User: The target is an antitermination protein from Gilliamella.

Target sequence: MLLEYAITMVDPKSVNLLFTASTTKGQFTKSDVMVSLGILQSRCPFGLSLILAKYQKDKSSRERALSILKQECSASIPYHVRKTASKKLNLVIHTLCNLVINDYSRTADTVILPCRCRGRGLVNGNVCTRCHGNGIRRISSVKIYNLMIGILDIEKTAWVRYWKPFYDELISKCEAAESEAAKEFKKITD

Starting minibinder: NREDRRLQRALNALDYLLNLNFPDHDGRLRERFDRRVERFRRQWRQGKKSIEEARDAILKFLEELQ

Predicted starting complex, target first:
């Protein structure tokens, strides 16, 4: 079962009229999906928290994902980023991680800036090269830079060389965590 | 003018930060933030503080909320 579909099935804020048709007879009830998600929470807490924040808009899961991402951000922050942030380091980590989770959590039905593939993720049957199947564009480097220079003095060359690549690495950590959670959920539900 | 636009850009970034980092902030927090912004505008106009000094004071206020 696809994890994205499973979390929609069990969403307490939705009327689940569409989920009755997707369950294979005798394989997965809503109760079975909830047990499997409980197991997944123990195995992949970051990835599941991100997916719940993204597809259920669950605030407590978003806060859990933010806490985990801030720990990973602190552990991997490049020297040049840490040095520029200086005594504002905790604010910088918090701000970058909030931006990353907001950027990661965007879906085609909730975004202001859809990808050129119009949210389909495919162009002529191939994976869209702009969104890589997500159906949306990431927040532009210019927009993120303009926010950050409102709180720090960051040179454009340092932004391109150190800051933006680090931001992209944090996005990749979120995508990797989602992918691992999705793979683990398939194992649990097989 | 150029300095006024630079000031407004800094204040817009700080407003965005409040909304980004405290998306569920209540009216009391909003009022406290707005008072600090108004204090900064006044001090900058009087030549008592630079844009950077007032920005840093408001950022410190936001850090204390975390």
């Amino acid at each position: 079962m696809l994890l994205e579909y499973a979390i929609t099935m069990v969403d307490p804020k939705s009327v689940n009229l569409l989920f009755t048709a997707s369950t294979t007879k005798g394989q997965f009830t809503k109760s079975d999906v909830m047990v499997s998600l409980g197991i997944l929470q123990s195995r992949c807490p970051f990835g599941l928290s991100l997916i719940l924040a993204k597809y259920q808009k669950d605030k407590s899961s978003r806060e859990r994902a933010l806490s985990i991402l801030k720990q990973e951000c602190s552990a991997s922050i490049p020297y040049h980023v840490r040095k520029t942030a200086s005594k504002k380091l905790n604010l910088v980590i918090h701000t970058l991680c909030n931006l990353v989770i907001n950027d990661y959590s965007r879906t085609a039905d909730t975004v202001i800036l859809p990808c050129r593939c119009r949210g389909r993720g495919l162009v002529n049957g191939n994976v869209c090269t702009r969104c890589h199947g997500n159906g949306i564009r990431r927040i532009s480097s210019v927009k993120i830079y303009n926010l950050m220079i409102g709180i720090l003095d960051i040179e454009k060359t340092a932004w391109v060389r150190y800051w933006k690549p680090f931001y992209d690495e944090l996005i990749s950590k979120c995508e990797a965590a989602e992918s691992e959670a999705a793979k683990e959920f398939k194992k649990i539900t097989d | 003018n150029r300095e006024d636009r630079r000031l407004q850009r800094a204040l817009n970034a700080l407003d965005y930060l409040l909304n980004l980092n405290f998306p569920d902030h209540d009216g009391r927090l909003r009022e406290r933030f707005d008072r600090r912004v108004e204090r900064f505008r006044r001090q900058w106009r009087q030549g008592k503080k630079s844009i950077e000094e007032a920005r840093d004071a408001i950022l410190k206020f936001l850090e204390e909320l975390q």

All structures and binding outcomes here are computed, with no experiment behind them.

Taking the starting design as the reference, is L17I with L20Q a gain, a loss or a wash?

Reply: A predicted loss, so the reference stays. In the binder's first helix, L17 rests against target T95 and I151, and L20 against N98 and L99. The mutant has no reliable pose. Polar glutamine may suit L99 poorly, but the two edits can't be separated.

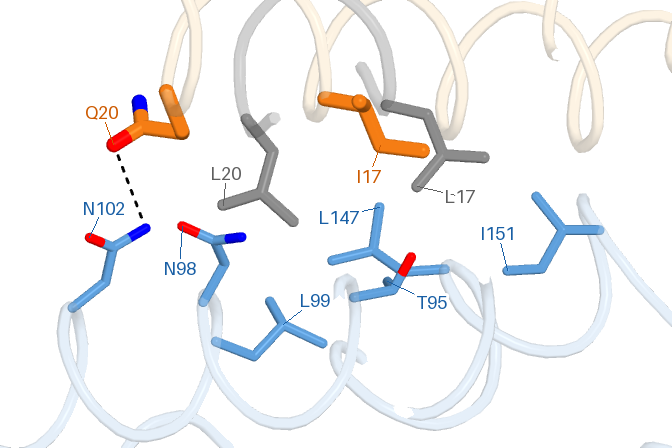
L17I and L20Q near target T95, N98, L99 and I151, with old side chains gray, new ones orange and target residues blue. These views use one predicted model apiece and draw its polar contacts as dashes; a bond that most other predictions lack is treated as absent in the text.

User: Would a mutant with L17Y, L59Q and Q66L be preferred over the reference?

Reply: No, the reference is predicted to bind better. Binder L59, in the third helix, meets target L91 and I151, and terminal Q66 meets H94. The mutant's placement is uncertain; a bulky ring at 17 or a polar group at 59 could disturb the hydrophobic contact.

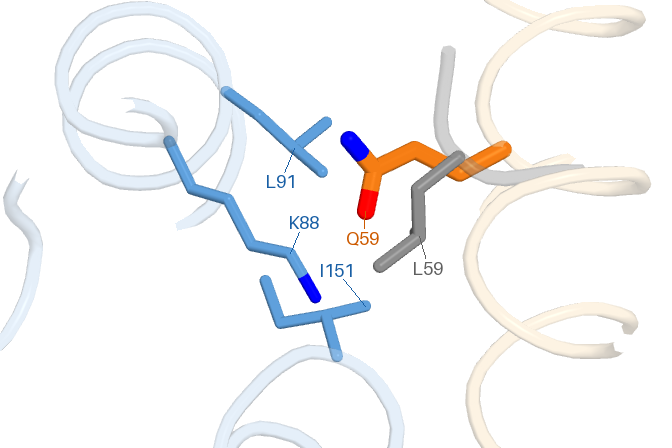
L59Q near target K88, L91 and I151.

User: Would L14F, D24L and L59F leave the binder binding any differently?

Reply: Yes, more weakly in the prediction, with no dependable pose. Binder L14 has no steady contact to lose. Leucine cannot keep the salt bridge from the binder's loop residue D24 to target K59, and phenylalanine may crowd L91 and I151.

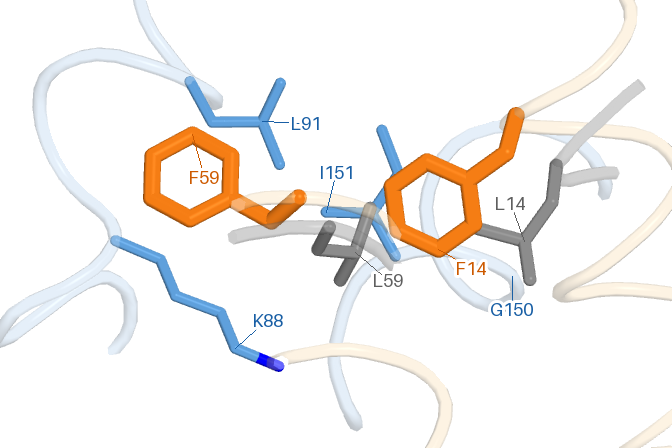
L14F and L59F with target K88, L91, G150 and I151.

User: What are A13R and L17M likely to do to binding?

Reply: Likely nothing. Binder A13 touches target G150; arginine also reaches I149 and hydrogen-bonds to the N146 backbone. M17 keeps T95 and I151 and adds L147. The extra contacts bring no predicted benefit, and neither edit is kept.

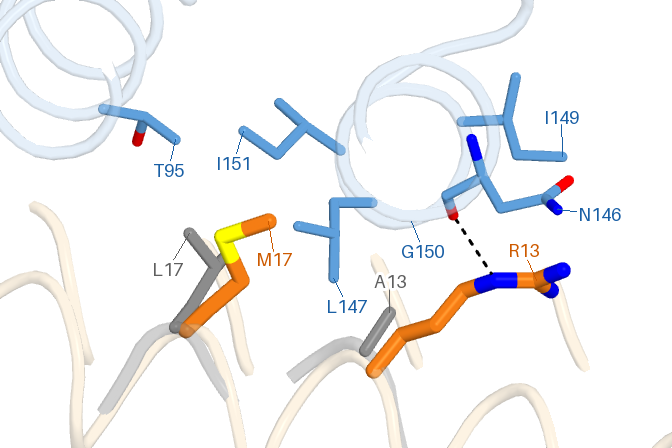
A13R and L17M near target T95, N146, L147 and I149 to I151.

User: Is binding lower or higher after A10I and K60A?

Reply: Predicted to be much higher, and this mutant becomes the reference. Binder A10 grazes target G150, I10 grazes I149 as well, and position 60 has no steady contact either way. Elsewhere, binder R6 gains a salt bridge to D153, A13 meets L147 and L14 meets G150. The first helix may sit better, though neither edit can be credited alone.

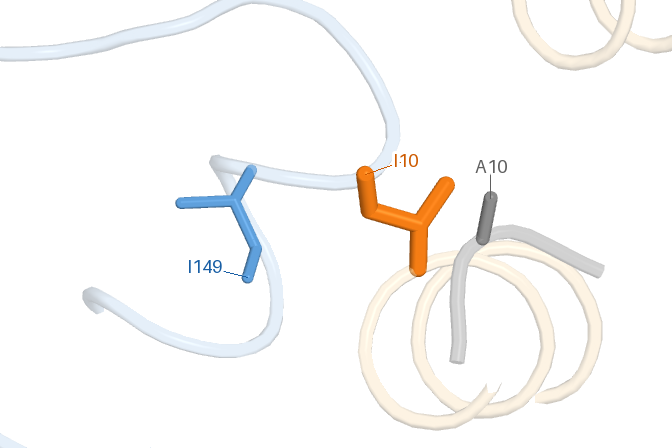
A10I beside target I149.

User: Explain briefly how L20Y and R55V change binding.

Reply: They sharply erode predicted binding, leaving no trustworthy pose. Binder R55, in the third helix, lies along target G150, I151 and L152, hydrogen-bonds to the I149 backbone and forms a salt bridge with D153. Valine lacks that reach and charge, while tyrosine may be too large beside N98 and L99.

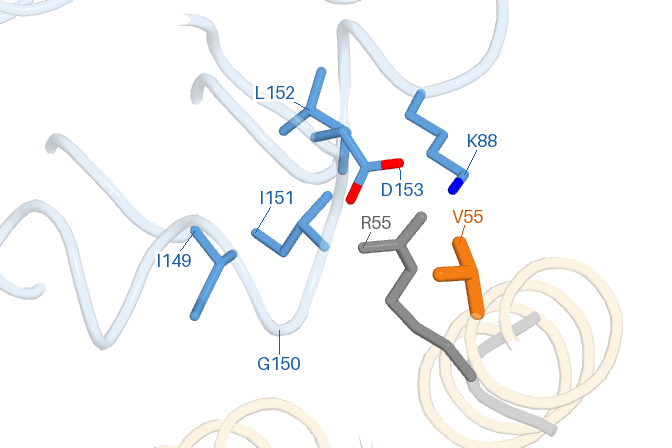
R55V, laid onto the earlier design's pose, near target K88 and I149 to D153.

User: Quick check on L14Q with E63L: gain, loss or wash?

Reply: A predicted wash, so neither is kept. Binder Q14 retains leucine's contact with target G150 and adds a hydrogen bond to its backbone. L63 settles against L91, which E63 only brushes. Losing the binder D24 salt bridge to target K59 may offset these gains.

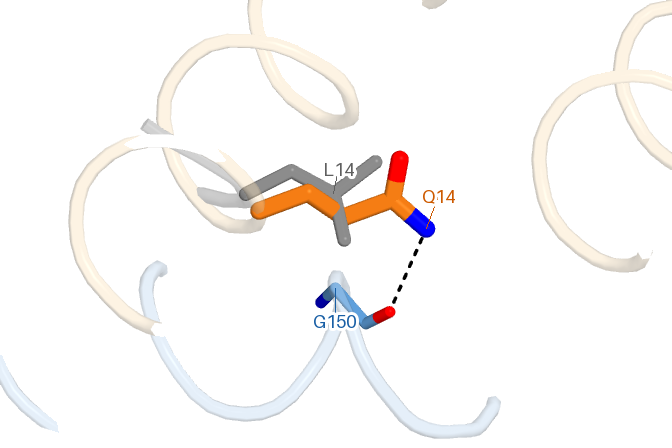
L14Q beside target G150.

User: Would the L14M, D24N mutant be preferred?

Reply: No, neither it nor the reference is predicted to bind better. Binder M14 covers target G150 as leucine does. Neutral N24 gives up the salt bridge and only skims target K59, suggesting that this pairing is dispensable.

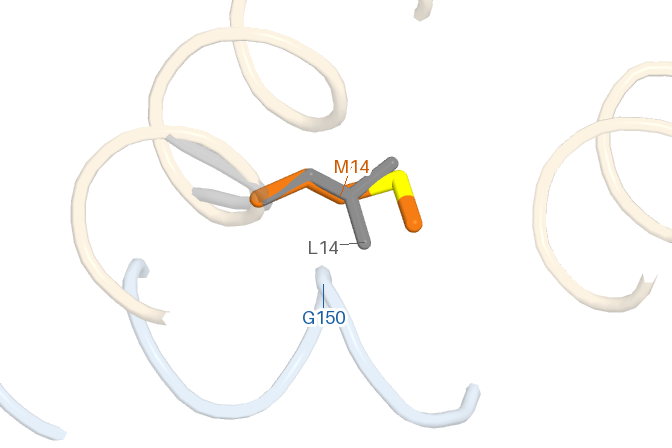
L14M beside target G150.

User: Would R55N and L59F make any difference?

Reply: Yes, modelled binding is far weaker and the pose is unresolved. Asparagine is too short and neutral to replace binder R55 along target I149 to D153. Phenylalanine again puts a ring where leucine fits L91 and I151, so either edit could be responsible.

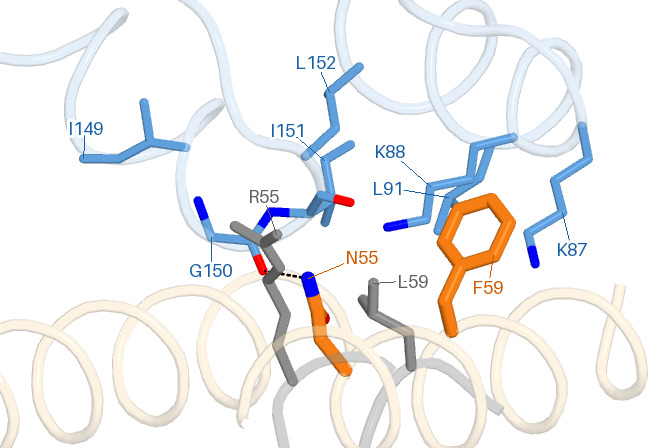
R55N and L59F near target K88, L91 and I149 to L152.

User: What are L20V and R55S likely to do?

Reply: Likely diminish binding greatly. Binder V20 keeps target L99 but trades N98 for L147. S55 holds none of arginine's contacts, and binder R6 also loses its salt bridge. Leaving target D153 without either partner is a plausible cause.

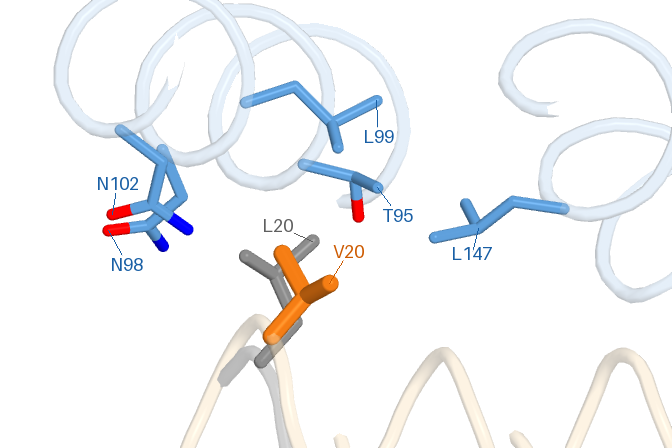
L20V near target N98, L99 and L147.

User: Is binding lower or higher after Y16V and E52R?

Reply: Lower, by prediction. Binder R52, in the third helix, turns a like-charge encounter with target D153 into a salt bridge. V16 still touches L147, but binder L14 loses G150. Valine may cover less surface than tyrosine; the new charge pair does not rescue the mutant.

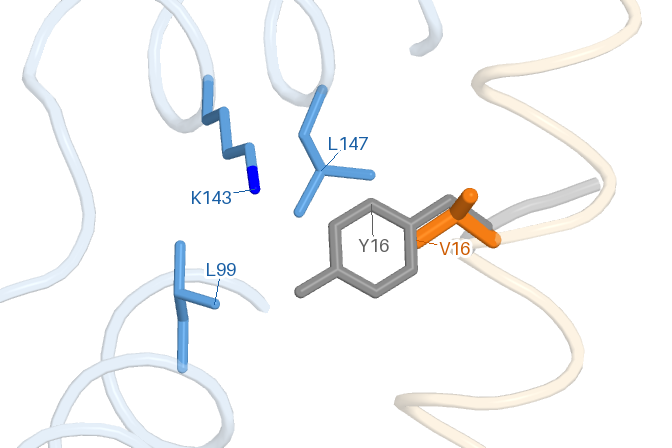
Y16V near target L99, K143 and L147.

User: How do I10L and E63D change binding?

Reply: They erode it heavily in the model. Binder L10 presses on target G150 but no longer grazes I149, shorter D63 loses its light touch on L91, and binder R6 loses D153. Isoleucine's shape may help position the first helix, but these modest changes don't fully explain so large a drop.

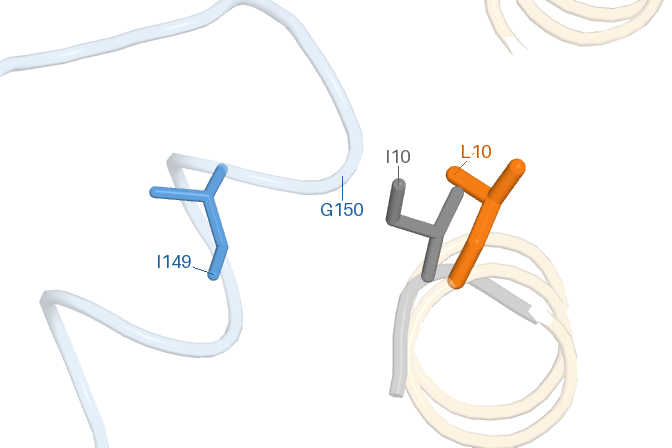
I10L beside target I149 and G150.

User: R9Q with Y16F: gain, loss or wash?

Reply: A computed loss. Binder Q9 brushes target I149 just as arginine does, and F16 meets L147 just as tyrosine does. A charge and a hydroxyl are gone, but the contacts don't explain the result.

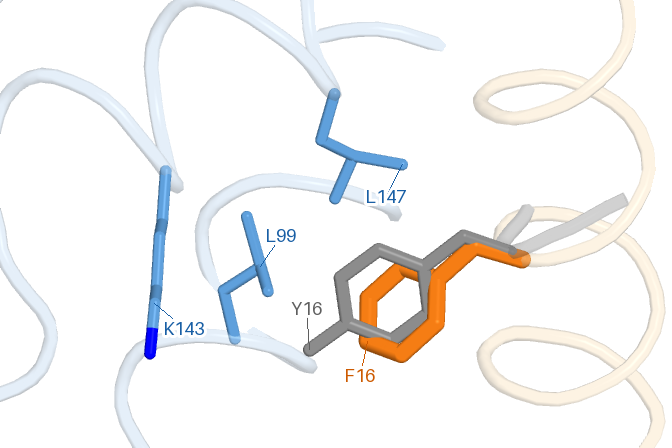
Y16F near target L99, K143 and L147.

User: Would a mutant with R55I and L59S be preferred?

Reply: No, the prediction favors the reference. Of arginine's partners, binder I55 keeps only target I151. S59 keeps I151 and hydrogen-bonds to K88 but leaves L91. Binder R6 loses D153 and L17 loses I151, so weakened anchoring around that target loop is a likely cause.

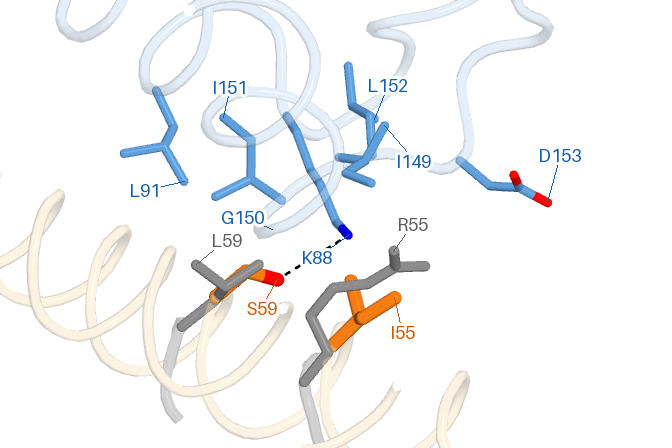
R55I and L59S near target K88, L91 and I149 to D153.

User: Would L14Q and L17I alter binding?

Reply: Essentially no, as modelled, and the reference stays. Binder Q14 again hydrogen-bonds to the target G150 backbone. I17 keeps L147, G150 and I151 while releasing T95. Isoleucine seems tolerated, which points to L20Q as the likelier problem in the first mutant.

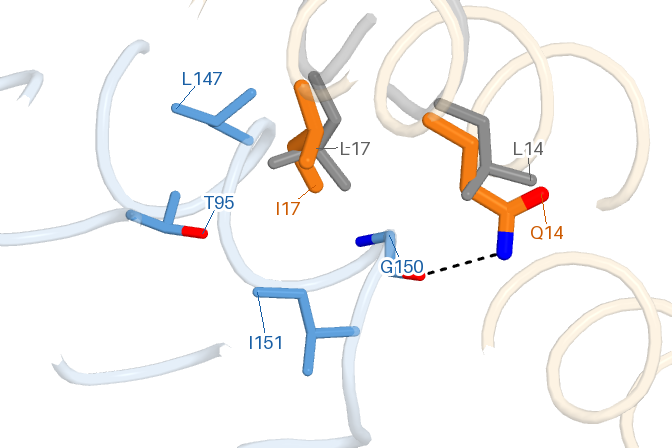
L14Q and L17I near target T95, L147, G150 and I151.

User: What are L17I, N21D and L59V likely to do?

Reply: Likely enhance binding, and this mutant becomes the reference. Binder D21, in the first helix, keeps asparagine's hydrogen bonds to target T95 and N98, lies against H94 and T95, and adds a backbone hydrogen bond with H94. I17 narrows its contacts to T95 and I151. V59 keeps I151 and trades L91 for K88, while binder L62 and E63 take up L91. The smaller valine may let the third helix settle, but no edit is isolated.

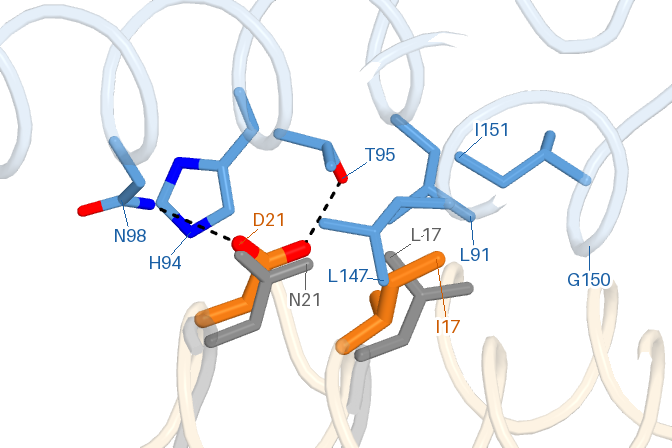
L17I and N21D near target H94, T95, N98 and I151.

User: Is binding lower or higher after H25R and S50T?

Reply: Neither; it is predicted to be about the same, so they are dropped. Both sit in binder loops without steady target contact before or after. Binder F22 gains target L91 and H94, while D24 loses its salt bridge.

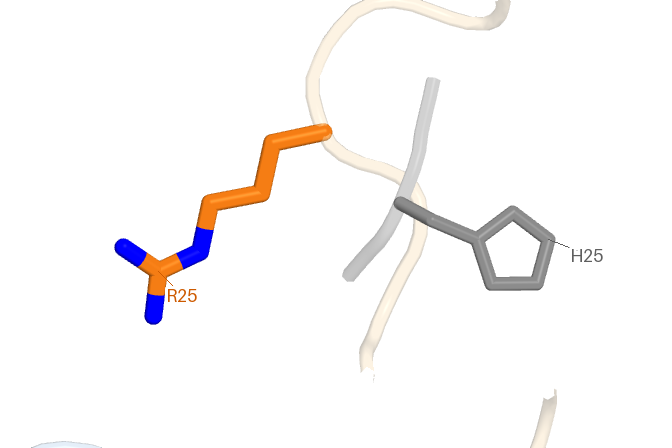
H25R, with the old binder laid onto the new pose and no target residue near enough to draw.

User: Which design comes out best, and what does this target want?

Reply: The best carries A10I, K60A, L17I, N21D and L59V. It is predicted to bind far better than the start, with a confidently modelled interface.

Final sequence: NREDRRLQRILNALDYILNLDFPDHDGRLRERFDRRVERFRRQWRQGKKSIEEARDAIVAFLEELQ

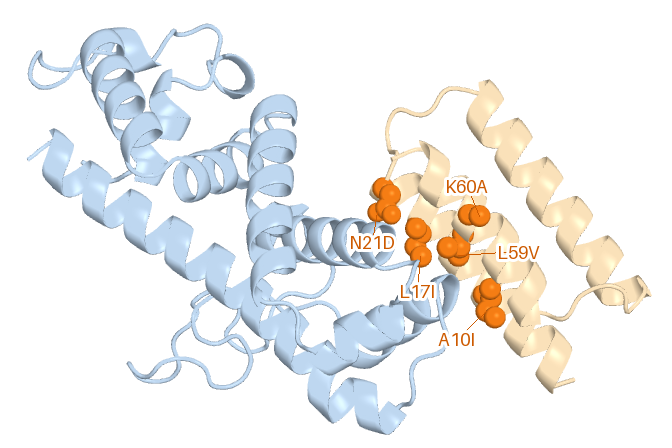
The final complex, with the target pale blue, the binder pale orange and side chains that differ from the start as orange spheres.

The predictions favor medium-sized aliphatic side chains at the center: binder I17 against target T95 and I151, L20 against N98 and L99, and V59 against K88 and I151. Around them, they favor isoleucine at binder 10, tyrosine at 16 over target L147, and a small hydrogen-bonding residue such as aspartate at 21, facing H94, T95 and N98. Arginines at binder 6 and 55 pair with target D153, and R55 also follows the neighboring loop.

Every mutant that replaces binder R55, L20 or Y16, or puts an aromatic or polar residue at 59, is predicted to bind worse. These edits always come with others, so avoiding them is a precaution. Binder positions 14, 24, 25 and 50 appear more forgiving, and an added hydrogen bond or salt bridge does not by itself promise better predicted binding.